The KH-like domain of the GTPase Der from Leptothrix cholodnii poses a problem of mixed chemistry. The site considered here spans helix and strand, with charged, aliphatic and aromatic side chains close together, and a binder has to cover the greasy parts without leaving buried charges unpaired. All structures and effects described here come from computation, with no experiment behind them.

Target sequence: RKLPTPQLTRLLLEAVEYQQPKRAGAVRPKLRYAHQGGQNPPIIVIHGNAVEHVTEVYKRYLEARFREHFKLVGTPMRIELRASH

Starting nanobody: EVQLVESGGGVVQPGGSLRLSCAASGFTYGPIIMYWYRQAAGIERELIARILSSGFTKYVDSVKGRFTISRDNSENTMYLQMNSLRAEDTGLYYCAADVADEERRELVEYWGQGTLVTVSS

Modelled complex:
Amino acid sequence: RKLPTPQLTRLLLEAVEYQQPKRAGAVRPKLRYAHQGGQNPPIIVIHGNAVEHVTEVYKRYLEARFREHFKLVGTPMRIELRASH
Amino acid sequence: EVQLVESGGGVVQPGGSLRLSCAASGFTYGPIIMYWYRQAAGIERELIARILSSGFTKYVDSVKGRFTISRDNSENTMYLQMNSLRAEDTGLYYCAADVADEERRELVEYWGQGTLVTVSS
Repeated sequence: RKLPTPQLTRLLLEAVEYQQPKRAGAVRPKLRYAHQGGQNPPIIVIHGNAVEHVTEVYKRYLEARFREHFKLVGTPMRIELRASH
Repeated sequence: EVQLVESGGGVVQPGGSLRLSCAASGFTYGPIIMYWYRQAAGIERELIARILSSGFTKYVDSVKGRFTISRDNSENTMYLQMNSLRAEDTGLYYCAADVADEERRELVEYWGQGTLVTVSS
């Protein structure tokens, strides 16, 4: 199933605005861009800064937001975080 | 080429109103986020409002209740309605936009050249 980049990125930015990721000391992860990385299962690739400090709890929060929007009930979905260059 | 063109600036008395526009063009995907920034003389440029393509908005406290940001996605145009203007609102107002670049796998930020707003008696 195709998940368009503009929709994924918009949903990411809204999710972050509603609930920001936890700070790790002086640094807070900044997540800026999302695109699809695979289809079976759907893989959502998120690019940002300080991504190594994103907690598993926060990743599950993002998964829930994407699953709800795209109505992927019962479908495995994965989020992959990558550092922006 | 991506272009952002602001308009609607001018001179207005305290308590007055102005409506700024920002026309965006030259992209494959419409901007995901659009922003209004302002810069008073001798001060760093500050973000004052932003709006996502979904209509979700955020404002800084100093303009809350006085300024309203909106956008028309079919025209790729953003607006800033400024009411109850004060002398401290004087400055150069910039439009900015974040546009998806799939080759770079990132949002790329573009800027307009600004429109001047002067609030004086």

Residues are numbered sequentially along each chain, not by an antibody scheme. The starting design, which has no reliably predicted position on the target, is the first running best.

## Round 1: position 107

Problem: What does L to Y at position 107, in the binder's CDR3 loop, do?

Solution: It is predicted to be harmful. Neither version is placed reliably, so no contacts explain why.

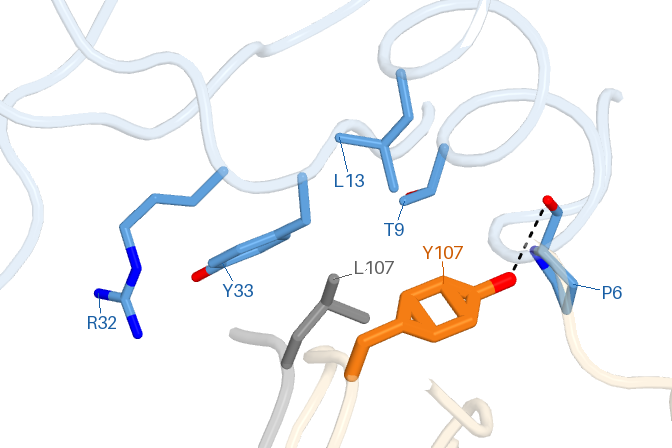
L to Y at position 107 is shown with the old side chain gray, the new one orange, and target L13, R32 and Y33 blue. Dashes in these pictures mark polar contacts in a single prediction; the discussion ignores those that don't recur across predictions.

## Round 2: position 32

Problem: How does I to R at position 32, in CDR1, fare?

Solution: Computed binding goes down. A charge replaces a hydrophobic side chain, but without a dependable pose the cause stays open.

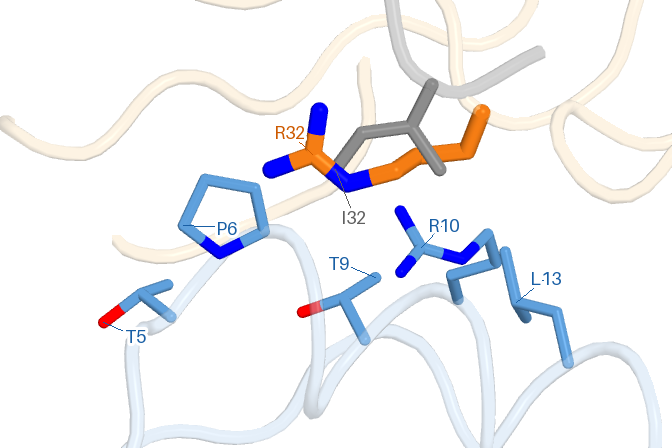
I to R at binder position 32 appears with target P6, T9 and R10.

## Round 3: position 100

Problem: What follows from A to W at position 100, in CDR3?

Solution: The much larger side chain is predicted to weaken binding. The binder's placement remains uncertain.

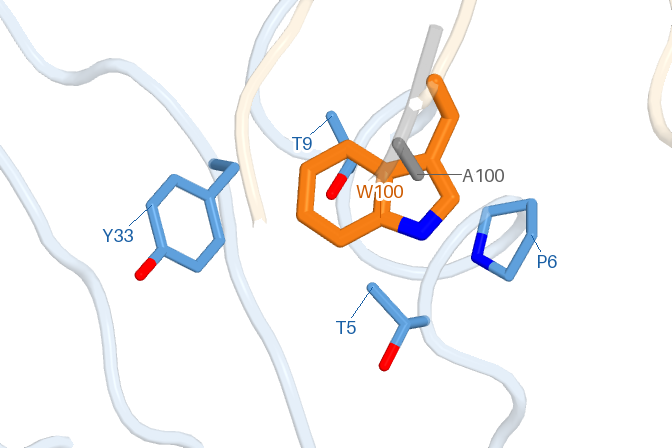
A to W at position 100 appears with target T5, T9 and Y33.

## Round 4: position 107

Problem: Does L to I at position 107 matter?

Solution: It comes out behind in the prediction. Only the branching differs, and there are no trustworthy contacts to compare.

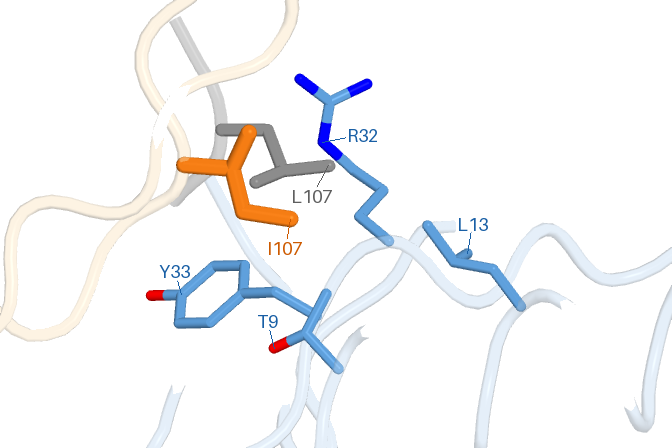
L to I at position 107 is drawn with target L13, R32 and Y33.

## Round 5: position 107

Problem: What about L to W at position 107?

Solution: This is predicted to be harmful, again with no settled pose. Leucine stays, having outranked both aromatics and its own isomer.

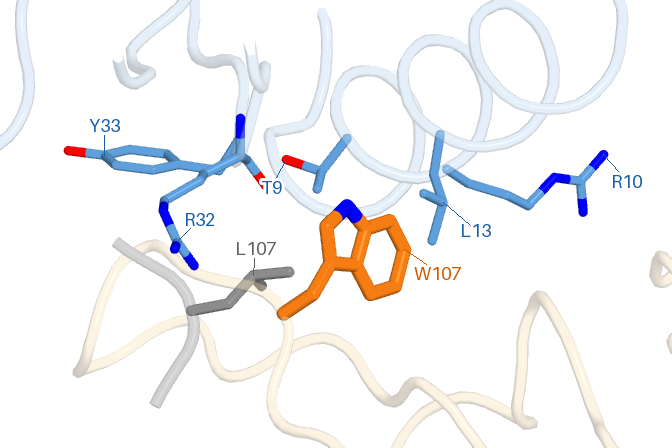
L to W at position 107 is drawn with target L13, R32 and Y33.

## Round 6: position 53

Problem: What is the effect of S to Q at position 53, in CDR2?

Solution: Computed binding goes down with the longer polar side chain. The structures are too uncertain to give a reason.

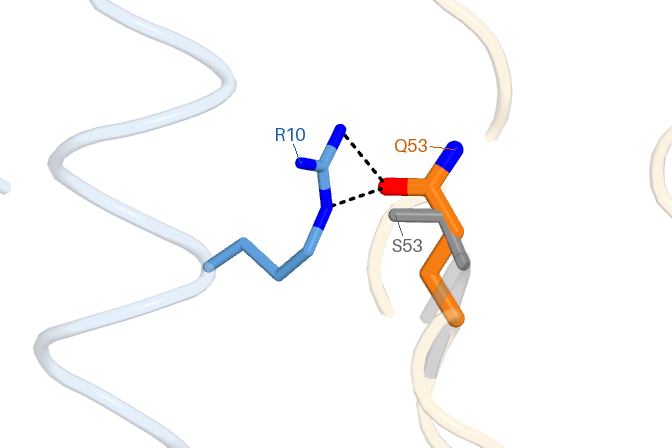
S to Q at position 53 is shown with target R10.

## Round 7: positions 33 and 105

Problem: How do I to T at position 33 (CDR1) and R to F at position 105 (CDR3) fare together?

Solution: The pair comes out behind in the prediction. No clear pose emerges, and neither change can be blamed alone.

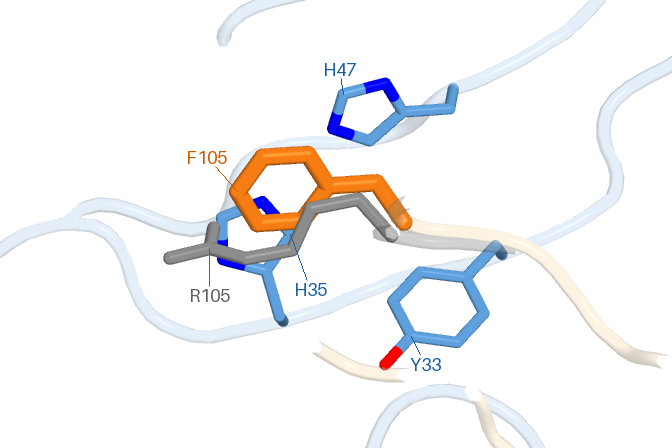
R to F at position 105 appears with target Y33, H35 and H47.

## Round 8: position 105

Problem: What does R to G at position 105 do?

Solution: It is predicted to weaken binding. Glycine may loosen the loop, though no reliable structure supports this. The starting design remains the running best.

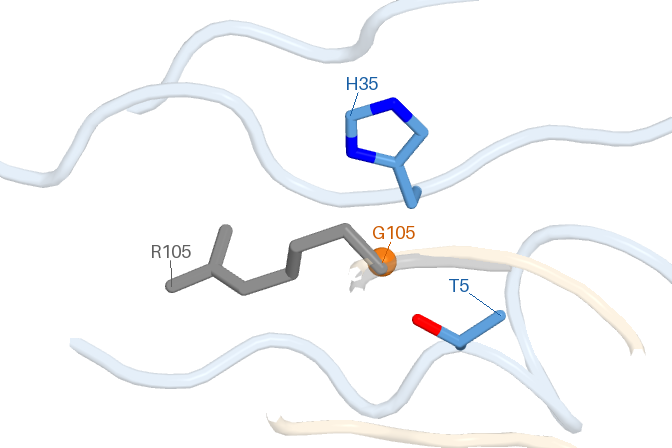
R to G at position 105 appears with target T5 and H35, the old binder laid onto the new pose.

## Round 9: positions 98 and 105

Problem: What happens with D to E at position 98 and R to Y at position 105, both in CDR3?

Solution: The pair is predicted to be helpful and enters the running best. The binder now has a credible pose: its E98 forms a salt bridge with target R32, and its Y105 rests against target Y33, H35 and H47 on the strands. Glutamate's extra reach and tyrosine's flat ring plausibly suit these partners, but this round cannot divide the credit.

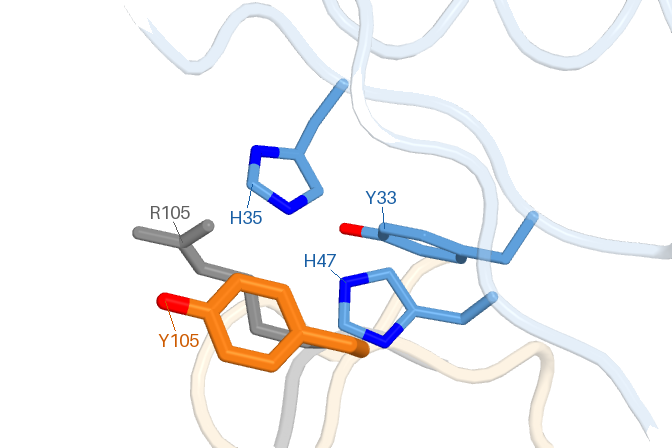
R to Y at position 105 is shown with target Y33, H35 and H47.

## Round 10: position 105

Problem: How does Y to E at position 105 compare?

Solution: Computed binding goes down sharply, so Y105 stays. The tyrosine lies against three target rings, whereas the glutamate variant has no dependable pose. A carboxylate is costly to bury and probably cannot replace that broad aromatic face.

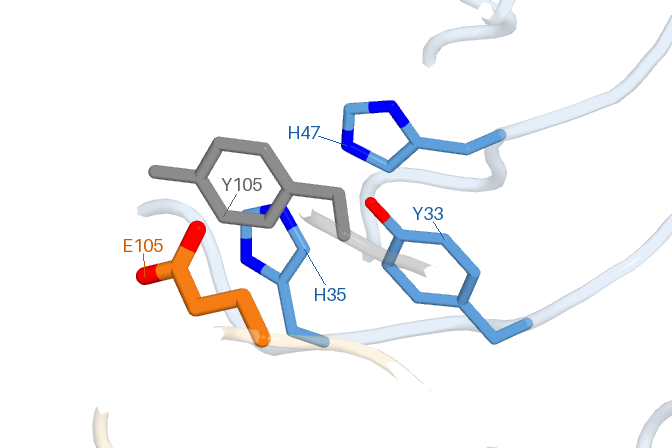
Y to E at position 105 is drawn with target Y33, H35 and H47.

## Round 11: position 106

Problem: What does E to Y at position 106, in CDR3, do?

Solution: It is predicted to be very harmful. Binder E106 only grazes target Y33 and H85, yet with tyrosine the whole placement becomes uncertain. Such light contacts do not explain the loss.

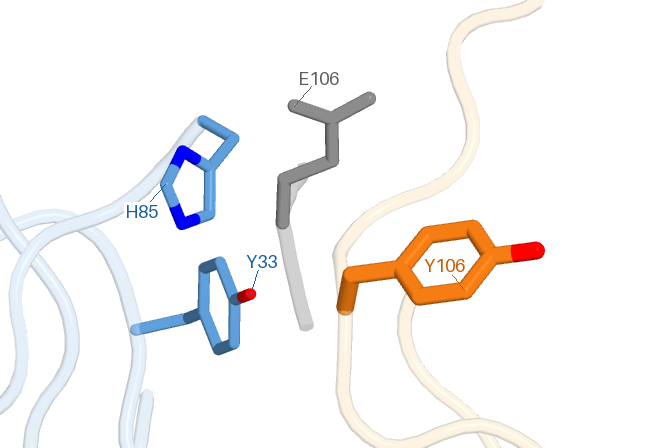
E to Y at position 106 appears with target Y33 and H85.

## Round 12: position 106

Problem: What about E to R at position 106?

Solution: This is predicted to strengthen binding, and R106 joins the running best. Like glutamate, it merely brushes target Y33 and H85. The reversed charge may improve the wider electrostatics, but the contacts show no cause.

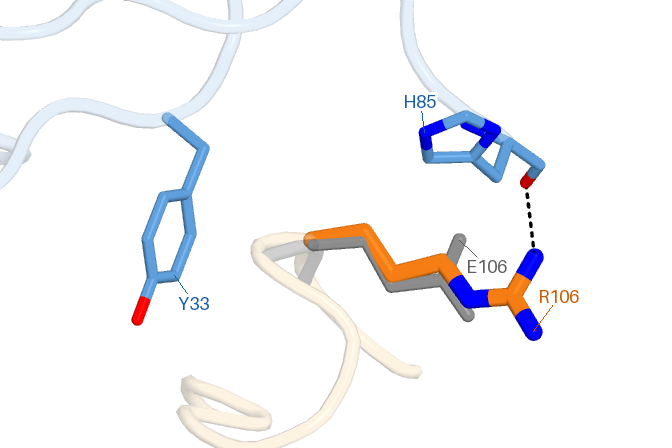
E to R at position 106 appears with target Y33 and H85.

## Round 13: position 54

Problem: What follows from S to P at position 54, in CDR2?

Solution: Computed binding goes up, and P54 is carried forward. The serine lies against target R10 and hydrogen bonds to target E14, while the proline makes no lasting contact. Other binder residues gain, however: the P31 backbone hydrogen bonds to target R10, L52 meets target L13, and S53 hydrogen bonds to target E14. Proline restricts the backbone and may seat the loops better against the helix.

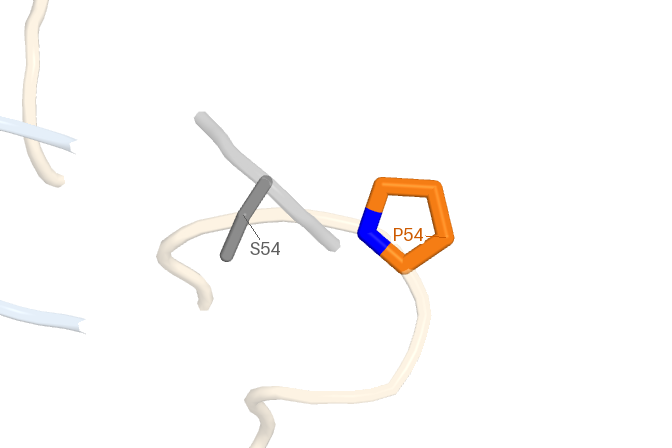
S to P at position 54 is shown with the old binder laid onto the new pose and no target residue near enough to draw.

## Round 14: position 105

Problem: How does Y to W at position 105 fare?

Solution: It is predicted to be harmless but no improvement, so Y105 stays. Tryptophan covers the same target Y33, H35 and H47, suggesting that this patch accepts either aromatic. Elsewhere, binder E75 loses its salt bridge with target R10.

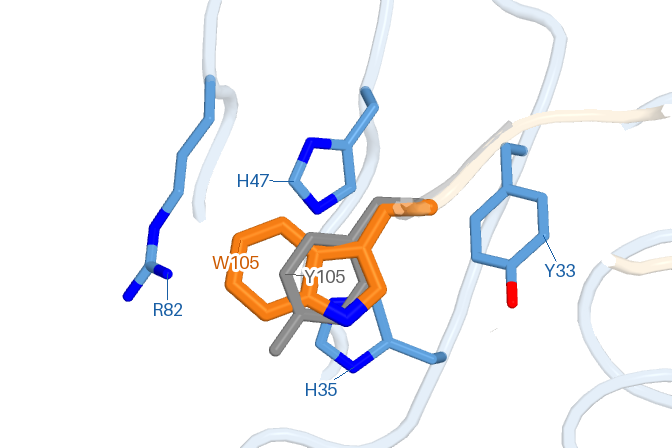
Y to W at position 105 is drawn with target Y33, H35, H47 and R82.

## Round 15: position 100

Problem: What is the effect of A to R at position 100?

Solution: It comes out far behind in the prediction. Alanine sits against target Y33, and with arginine the binder is no longer placed reliably. Space is probably tight here, which would also fit the tryptophan result in round 3.

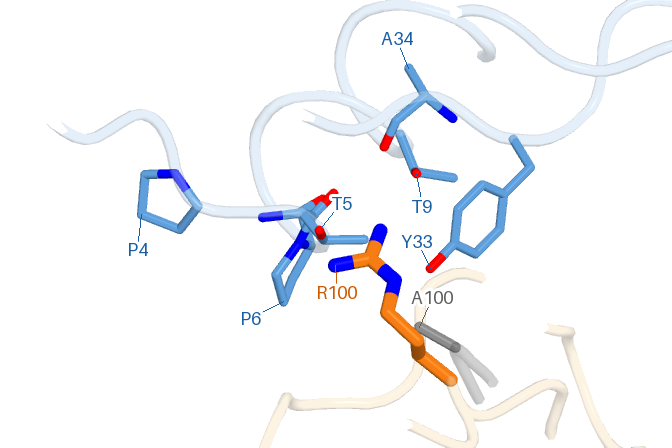
A to R at position 100 appears with target T5, T9 and Y33, the variant laid onto the earlier design's pose.

## Round 16: positions 100 and 106

Problem: What happens with A to I at position 100 and R to P at position 106?

Solution: Together they are predicted to weaken binding greatly. Beforehand, binder A100 rests on target Y33 and R106 skims it; afterwards no pose is dependable. Isoleucine may crowd the interface or proline may distort the loop, but the effects cannot be separated.

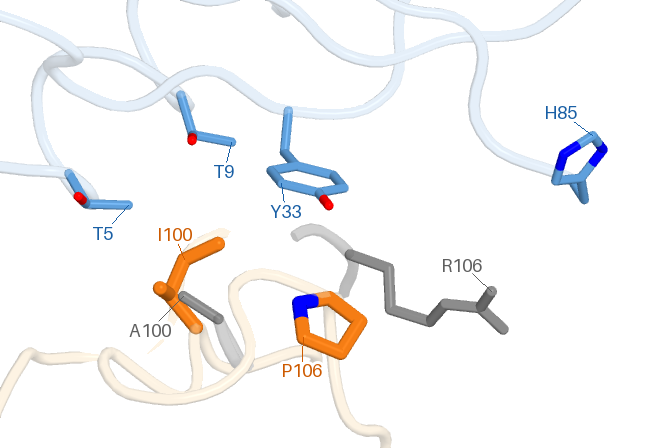
A to I at position 100 and R to P at position 106 appear with target T5, T9, Y33 and H85.

## Round 17: position 99

Problem: Does V to F at position 99, in CDR3, matter?

Solution: Computed binding stays about level, and V99 is retained. Neither side chain holds a contact with the target. Binder L107 loses its packing against target Y33, with no evident net cost.

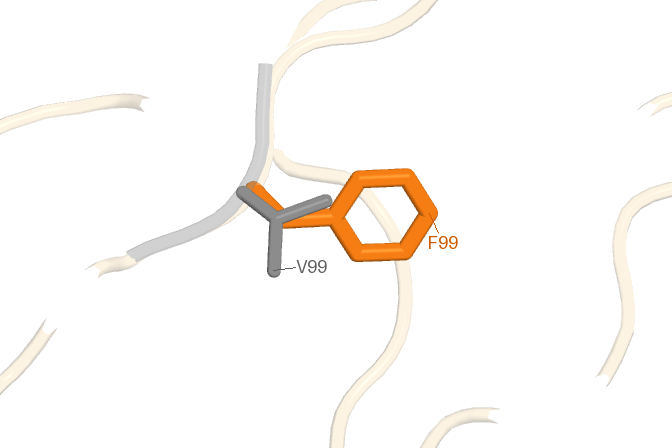
V to F at position 99 is shown with no target residue near enough to draw.

## What the predictions favor

The overall best design: EVQLVESGGGVVQPGGSLRLSCAASGFTYGPIIMYWYRQAAGIERELIARILSPGFTKYVDSVKGRFTISRDNSENTMYLQMNSLRAEDTGLYYCAAEVADEERYRLVEYWGQGTLVTVSS

It carries D to E at position 98, R to Y at position 105, E to R at position 106 and S to P at position 54. It comes out far ahead of the start in the prediction, with moderate confidence in the modelled interface.

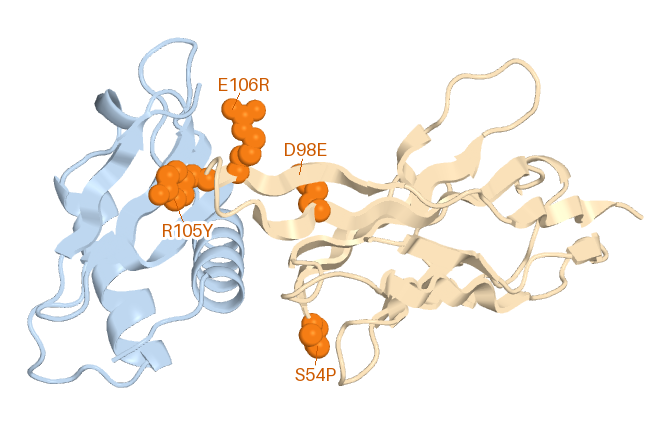
The final complex has the target pale blue, the binder pale orange, and side chains that differ from the start as orange spheres.

Along the target's helix, the predictions favor hydrophobic packing edged with polar partners. Binder Y29 and I32 cover target P6, while I33 and L52 meet target L13. Target R10 pairs with the binder's P31 backbone and framework E75, although the like-charged binder R71 is close. Target E14 takes a hydrogen bond from S53, and target E17 a salt bridge from R50, with binder F56 lying against both. Most of these contacts are not tested individually, and proline at position 54 appears to help indirectly.

On the strands, the predictions favor tyrosine or tryptophan at binder position 105 against target Y33, H35 and H47, and a small alanine at 100 and leucine at 107 against target Y33. They prefer arginine at 106, for unclear reasons. Glutamate at 98 supplies a partner for target R32, though it is never tested alone. The changes to avoid are bulk at binder position 100, glutamate or glycine at 105, and tyrosine at 106.